# Shaping a minibinder for a putative pyridoxamine 5'-phosphate oxidase domain

A helix-borne tryptophan is the landmark of this site on a pyridoxamine 5'-phosphate oxidase putative domain-containing protein from unclassified Oscillospiraceae. All structures and binding outcomes here are computed, not measured.

Target sequence: MAFSISPEAAQAIRDKESVKIVATIGKEGIPHAAVKDSLKVLDDGTLAFYELLETSQTQKNLVYSIWFNKYVSVTVVTKDGRSYQLKGIPRRAVVAGRRFLKAYEEVQRTLGPDADLSAIWLIRPELEREGTYRVRREEEEALHPYELHVDRIAKEEYR

Starting 63-residue binder: SEAEAFVEYLKERYSPDKALIIMQNVLENGGIYDPDDEGLQPVDQEEFKEVFEKAAKEEFGLQ

The two are predicted to dock like this:
Amino acid sequence: MAFSISPEAAQAIRDKESVKIVATIGKEGIPHAAVKDSLKVLDDGTLAFYELLETSQTQKNLVYSIWFNKYVSVTVVTKDGRSYQLKGIPRRAVVAGRRFLKAYEEVQRTLGPDADLSAIWLIRPELEREGTYRVRREEEEALHPYELHVDRIAKEEYR
Amino acid sequence: SEAEAFVEYLKERYSPDKALIIMQNVLENGGIYDPDDEGLQPVDQEEFKEVFEKAAKEEFGLQ
């Protein structure tokens, strides 16, 4: 399909030092945002993360999303301050089979034999937005060259 | 029906949220088995959609 995430966003997701946040809404419309350290980019560009808790609010909201076609937002922030937003509608989650088993074994190796895996959530991104302030600032200046607010505050006539 | 029997299976085995995930997976894939593992057993799309949408609301708490 047509959309693919930028190489820069994919690299940011693969960086273990990045903070990776999944934002969801449920029926009530209340935003929920959670860090999902396992977030990764699959070879086909699909975003995947491991949901470990059967009762997580992220999972409850995602269940709502797959039935009602609601977008979720993924924010990635690198240690050096770059930021990317990715948005898509989840379509399914992996809850059984070889892919699930492989992920389950990985979770147990990483977190110990008492750890569990509830689902692997799959989100095909449809939108990407640059979120890094300096990049966004340069774009704004180029497209909408407004007078700086400090210039207006500093002018005698505005005091 | 086959769809109704599958709903009863899900009610016995899974939390409501997991059942909702599995039902949507079946609808999205067009069949019961994950094509990544065992190959897909196709289902009657209209029958399964009708039964699953009703069960999602009435049996599994989907609003």
């Amino acid at each position: 399909m047509a959309f693919s995430i930028s190489p820069e966003a994919a690299q940011a997701i693969r960086d273990k030092e990045s903070v990776k946040i999944v934002a969801t809404i449920g029926k009530e419309g209340i935003p929920h945002a959670a860090v999902k350290d396992s977030l990764k980019v699959l070879d086909d560009g699909t975003l995947a993360f491991y949901e470990l808790l059967e009762t997580s609010q992220t999972q409850k909201n995602l269940v709502y999303s797959i039935w009602f076609n609601k977008y979720v937002s993924v924010t990635v922030v690198t240690k050096d301050g770059r930021s990317y937003q990715l948005k898509g509608i989840p379509r399914r989650a992996v809850v059984a089979g070889r892919r699930f088993l492989k992920a389950y074994e990985e979770v147990q190796r990483t977190l110990g034999p008492d750890a569990d895996l509830s689902a692997i959530w799959l989100i095909r991104p449809e939108l990407e937005r640059e979120g890094t302030y300096r990049v966004r600032r340069e774009e704004e200046e180029a497209l909408h060259p407004y007078e700086l607010h400090v210039d207006r505050i500093a002018k005698e006539e505005y005091r | 029906s086959e769809a109704e029997a599958f709903v009863e299976y899900l009610k016995e085995r899974y939390s409501p949220d997991k059942a909702l995930i599995i039902m949507q997976n079946v609808l999205e894939n067009g069949g019961i088995y994950d094509p990544d593992d065992e190959g897909l057993q196709p289902v009657d799309q209209e029958e399964f959609k009708e039964v699953f949408e009703k069960a999602a609301k009435e049996e599994f708490g989907l609003q």

The binder's second helix lies against target Trp67 and Val63, with salt bridges to target Glu54 and Lys60. Each variant changes the reference, meaning the best binder so far.

1. Binder Asn25 hydrogen-bonds to the backbone of target Ala93. What happens to binding with Asn25Tyr? It is predicted to go down. The tyrosine rests on target Arg92 but loses the hydrogen bond, which may be the cost.

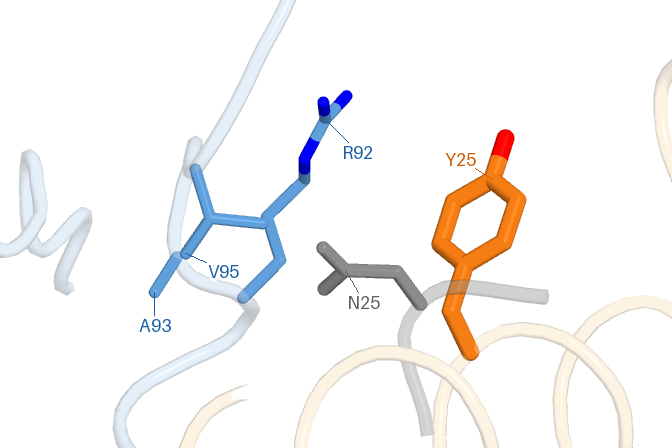
Asn25Tyr (old side chain gray, new orange) with target Arg92, Ala93 and Val95 (blue). Each close-up shows one of several predicted models, with close polar atoms joined by dashes; the description keeps to bonds found in a majority of the models.

2. Binder Gln24 lies against target Ile66 and Trp67, and binder Phe52 grazes that tryptophan. Does Gln24Asn with Phe52Leu enhance binding? No, predicted binding is about the same, and the reference stays. Both smaller side chains keep the old contacts.

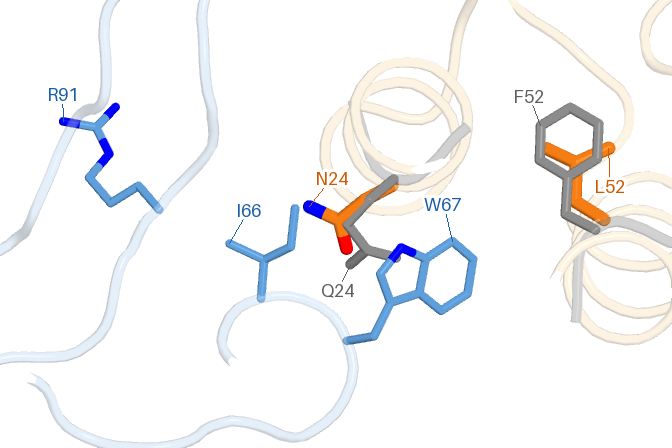
Gln24Asn and Phe52Leu with target Ile66, Trp67 and Arg91.

3. Binder Ile21 nestles against target Val63 and Trp121, while Ala56, on the binder's third helix, meets target Trp67. Would Ile21Arg with Ala56Ile improve on the reference? No, it is a large predicted setback. The binder can no longer be placed reliably. A charge in a hydrophobic patch is a plausible cause, though neither change is tested alone.

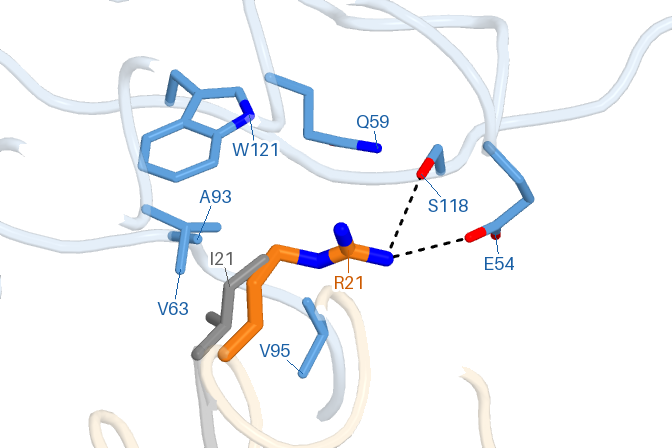
Ile21Arg with target Val63, Ala93, Val95 and Trp121.

4. Is complex formation favoured by Ile21Ser, at that same contact with target Val63 and Trp121? It is strongly disfavoured in the model. No dependable bound arrangement emerges, probably because small, polar serine cannot supply isoleucine's close hydrophobic fit.

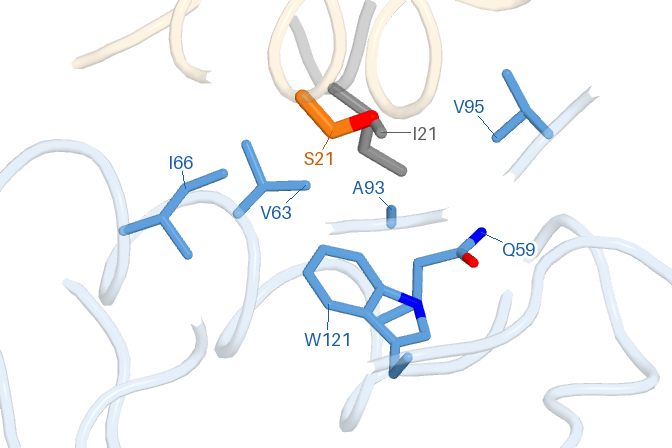
Ile21Ser with target Val63, Ala93, Val95 and Trp121.

5. Binder Lys18 pairs with target Glu54, touches target Val95 and hydrogen-bonds to the target backbone at Ser118, as binder Asn25 does at Ala93. What happens with Lys18Met and Asn25Glu? Predicted binding falls sharply, and the binder's placement becomes uncertain. Neither new side chain can ordinarily donate a hydrogen bond, and the lysine's charge is gone, so either change could be responsible.

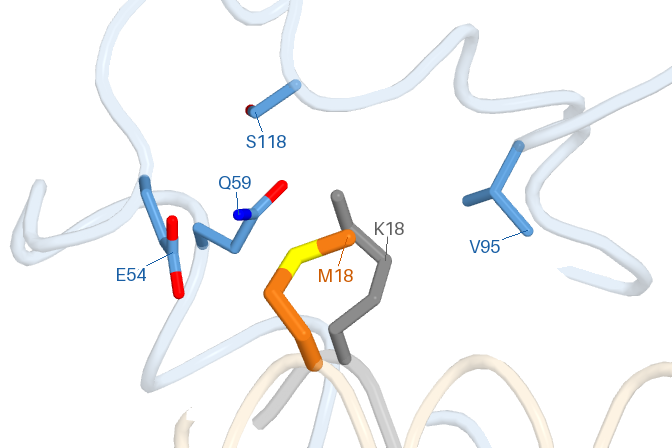
Lys18Met with target Glu54, Val95 and Ser118.

6. Does Ile21Leu, again at the contact with target Val63 and Trp121, enhance binding? No, it greatly reduces predicted binding. Leucine keeps both partners and adds target Ala93 and Val95, so the contacts do not explain the drop. Isoleucine's particular branched shape may matter.

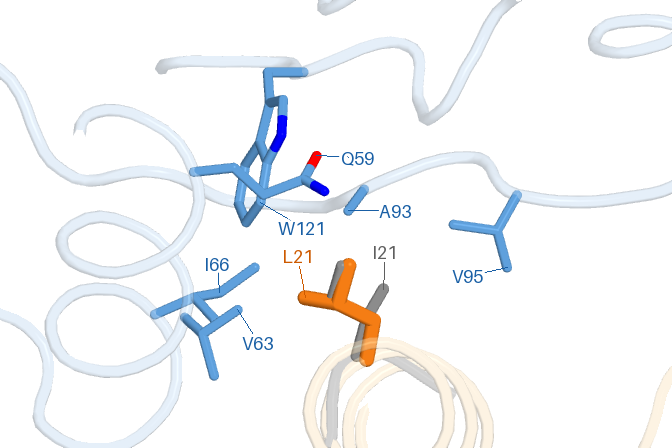
Ile21Leu with target Val63, Ala93, Val95 and Trp121.

7. Binder Glu53 skims target Trp67, and binder loop residue Leu62 rests on target Trp67 and Phe68. Would Glu53Arg with Leu62Phe be an improvement? No, the model predicts a setback. The arginine stays peripheral. The phenylalanine additionally reaches target Val63 and Tyr64, while binder Asp17 loses contact with that valine, suggesting crowding.

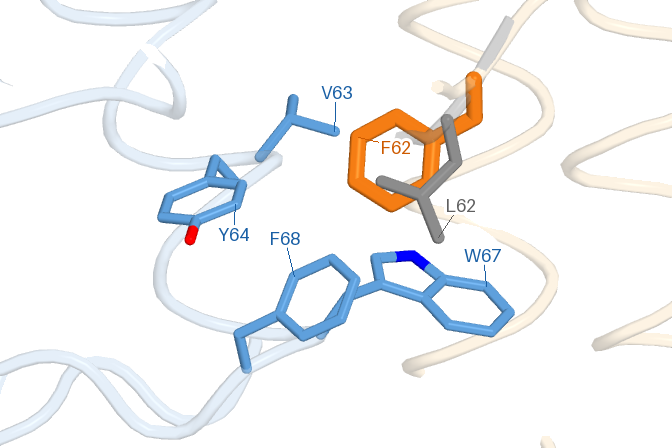
Leu62Phe with target Val63, Tyr64, Trp67 and Phe68.

8. Asp34, on the binder's first strand, has no lasting target contact. Is complex formation favoured or disfavoured by Asp34Trp? Neither, by prediction, so the reference stays. The tryptophan also finds no partner, which probably explains the indifference.

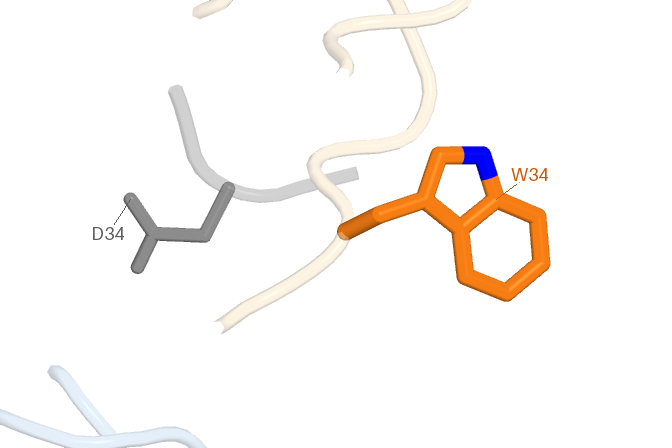
Asp34Trp, with the old binder overlaid on the new pose and no target residue near enough to draw.

9. Binder Asn29 only brushes target Arg92, and binder Ala56 touches target Trp67. What happens with Asn29Asp and Ala56Arg? Binding is expected to go down. The aspartate forms a salt bridge with target Arg92, and the new arginine lies on target Trp67. However, binder Met23 and Leu62 lose their packing on that ring, and binder Leu20 its backbone hydrogen bond to it. These losses may outweigh the gains.

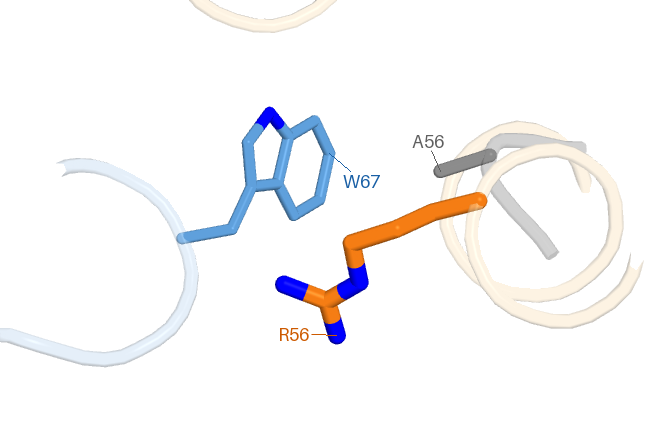
Ala56Arg with target Trp67.

10. Binder Leu27 leans on target Trp67, which binder Glu53 hardly reaches. Does Leu27Tyr with Glu53Ile enhance binding? No, it reduces predicted binding. Neither new residue holds a target contact, and the lost leucine packing is a likely contributor.

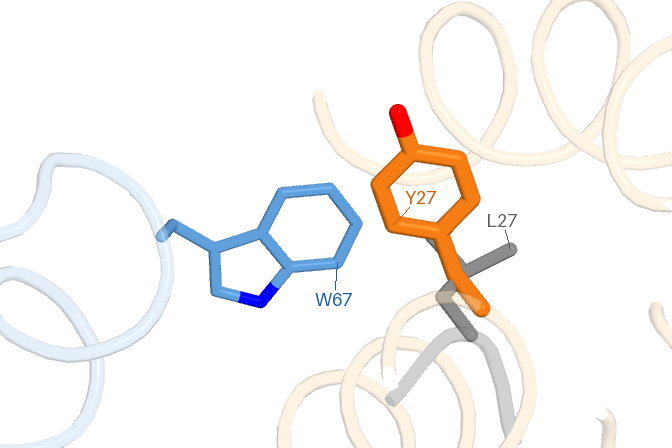
Leu27Tyr with target Trp67.

11. Binder Asn29 sits just within reach of target Arg92, while Gln41, on the binder's second strand, has no stable target partner. Would Asn29Asp with Gln41Val improve on the reference? Yes, it is a predicted improvement, and both changes carry forward. The aspartate forms a salt bridge with target Arg92, while the valine makes no steady contact. Charge pairing is the likelier explanation, but it is not isolated.

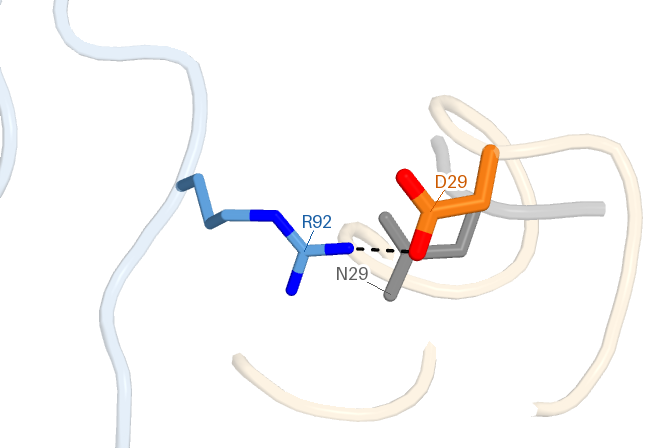
Asn29Asp with target Arg92.

12. Binder Ile22 touches target Val95, and binder Asp29 now pairs with target Arg92. Is complex formation favoured by Ile22Trp with Asp29Tyr? It is computed to be disfavoured. The tryptophan adds target Ala96, and the tyrosine packs against and hydrogen-bonds to the arginine. These contacts may not repay the lost salt bridge.

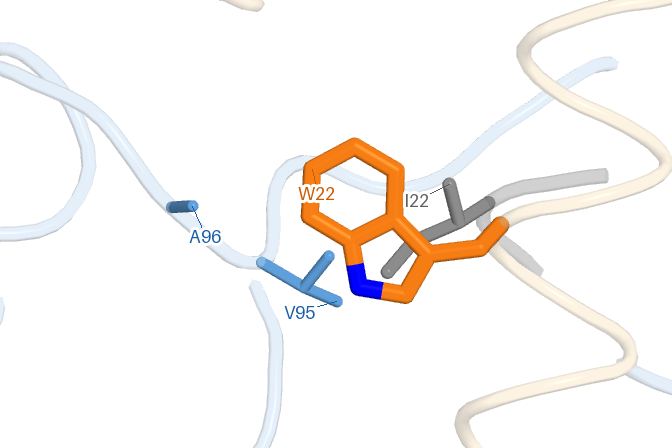
Ile22Trp with target Val95 and Ala96.

13. Binder Gln24 contacts target Ile66 and Trp67, while binder Asn25 touches target Arg92 and bonds to the target's Ala93 backbone. What happens with Gln24Leu and Asn25Gln? Modelled binding goes down. Both positions keep their partners, but binder Leu27 comes off target Trp67, perhaps through a small shift of the helix.

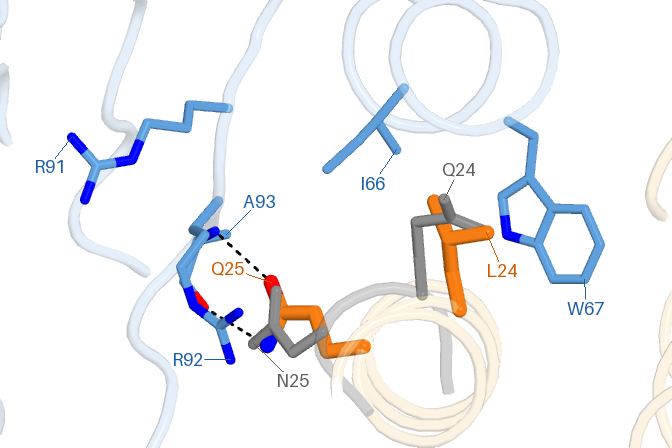
Gln24Leu and Asn25Gln with target Ile66, Trp67, Arg92 and Ala93.

14. Does Gln24Lys, at the same contact with target Ile66 and Trp67, enhance binding? Yes, it enhances predicted binding and becomes the reference. Lysine keeps both partners, and binder Asn25 gains a hydrogen bond to target Arg92. A long, unbranched chain with a positive tip may suit the aromatic surface.

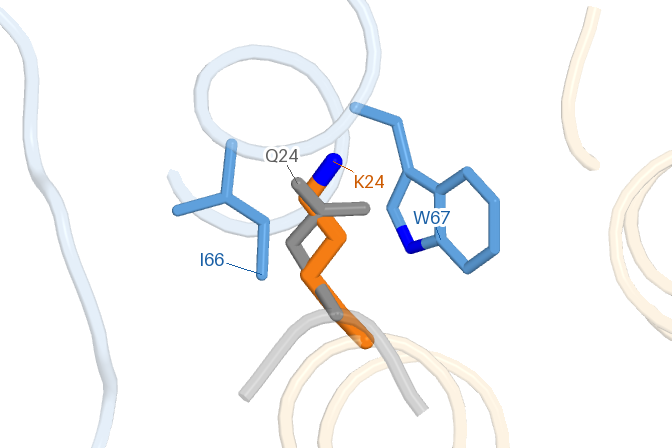
Gln24Lys with target Ile66 and Trp67.

15. Binder Lys24 lies across target Ile66 and Trp67, and binder Asp29 pairs with target Arg92. Would Lys24Ile with Asp29Glu be an improvement? No, it is a large computed setback. The packing and salt bridge survive, but binder Asn25 loses its hold on target Arg92. The longer acid may reposition that arginine, or isoleucine may replace lysine poorly.

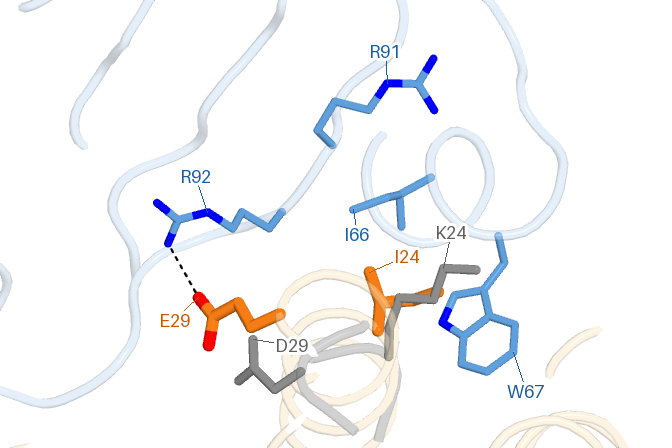
Lys24Ile and Asp29Glu with target Ile66, Trp67 and Arg92.

16. Binder Phe52 and Glu53 make only glancing contact with target Trp67. Is complex formation favoured by Phe52Tyr with Glu53Arg? It is disfavoured in the prediction. Both residues remain marginal, so the contacts offer no explanation.

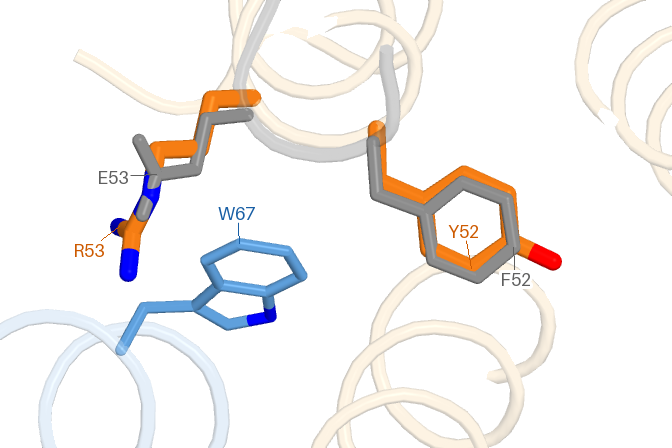
Phe52Tyr and Glu53Arg with target Trp67.

17. Binder Asn25 hydrogen-bonds to target Arg92 and Ala93, while binder Glu28 grazes target Arg91 and Arg92. What happens with Asn25Trp and Glu28Trp? Predicted binding drops steeply. Both rings meet target Arg92. Binder Trp25 also covers target Ala93 and Val94 and keeps the backbone hydrogen bond, but loses the one to the arginine. This strand may accommodate bulk poorly.

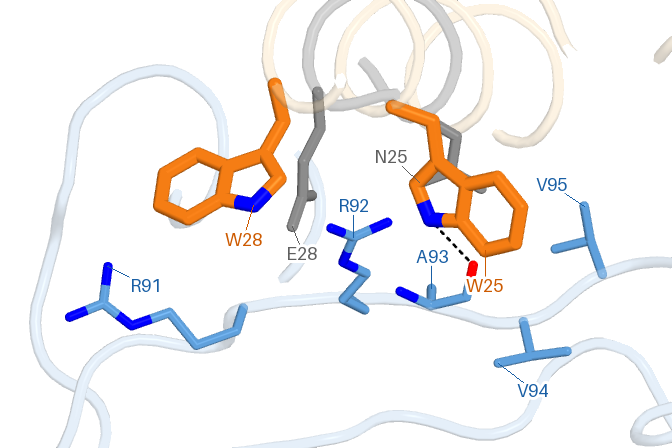
Asn25Trp and Glu28Trp with target Arg91, Arg92, Ala93 and Val94.

18. Binder Glu28 lies at the fringe of target Arg91 and Arg92, and binder Ala56 meets target Trp67. Does Glu28Asp with Ala56Arg enhance binding? Yes, predicted binding improves, and both changes are kept. The aspartate has no steady partner, whereas the arginine spans target Trp67 and Phe68. The binder's Gly61 backbone gains a hydrogen bond to target Lys27, while binder Asn25 loses one to target Arg92. Wider aromatic coverage may help, here without the losses seen in variant 9, though neither change can take sole credit.

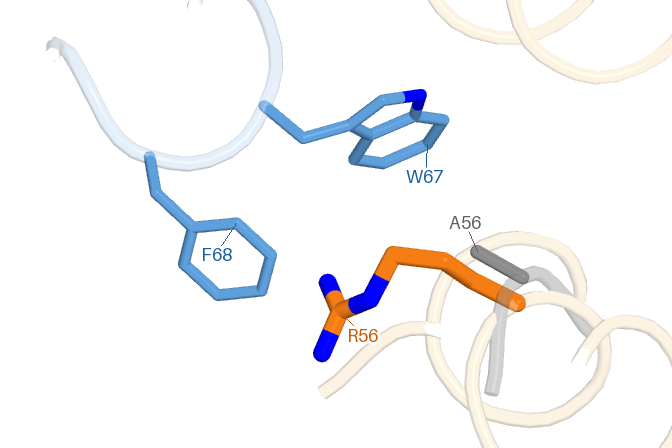
Ala56Arg with target Trp67 and Phe68.

19. Binder Met23 and Leu27 both press on target Trp67. Would Met23Ala with Leu27Arg improve on the reference? No, it is a large predicted setback. The arginine still meets the ring, but the alanine scarcely does, and hydrogen bonds to target Glu54 and Lys27 disappear elsewhere. Thinner hydrophobic cover around the tryptophan may unsettle the interface.

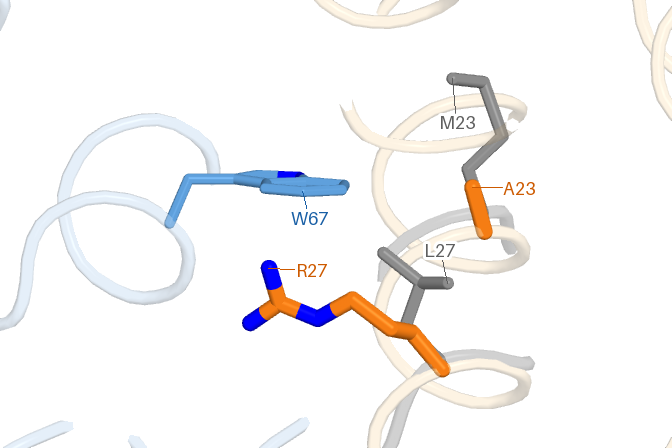
Met23Ala and Leu27Arg with target Trp67.

The best design is variant 18, carrying Gln24Lys, Glu28Asp, Asn29Asp, Gln41Val and Ala56Arg. It is predicted to bind far better than the start, with a confidently modelled interface.

Final sequence: SEAEAFVEYLKERYSPDKALIIMKNVLDDGGIYDPDDEGLVPVDQEEFKEVFEKARKEEFGLQ

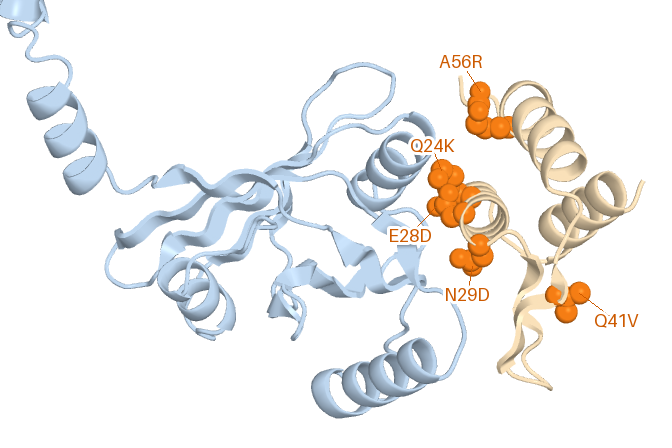
The final complex, with the target pale blue, the binder pale orange and side chains that differ from the start as orange spheres.

The predictions favour a binder that surrounds target Trp67 with hydrophobic side chains, here Leu20, Met23, Leu27 and Leu62, joined by long, positive Lys24 and, depending on the accompanying changes, Arg56. Against target Val63 and Trp121, they strongly prefer isoleucine at binder position 21 to arginine, serine or even leucine.

Around this core, they favour complementary charges: binder Asp17, Lys18, Asp29 and Glu38 pair with target Lys60, Glu54, Arg92 and Arg98, respectively, although the first and last pairs go untested. Compact asparagine at binder position 25 suits the backbone of target Ala93. The predictions argue against aromatic bulk at binder position 25 and, on the less certain evidence of paired changes, against removing the charges at 18 and 29 or replacing the hydrophobic residues at 23, 27 and 62.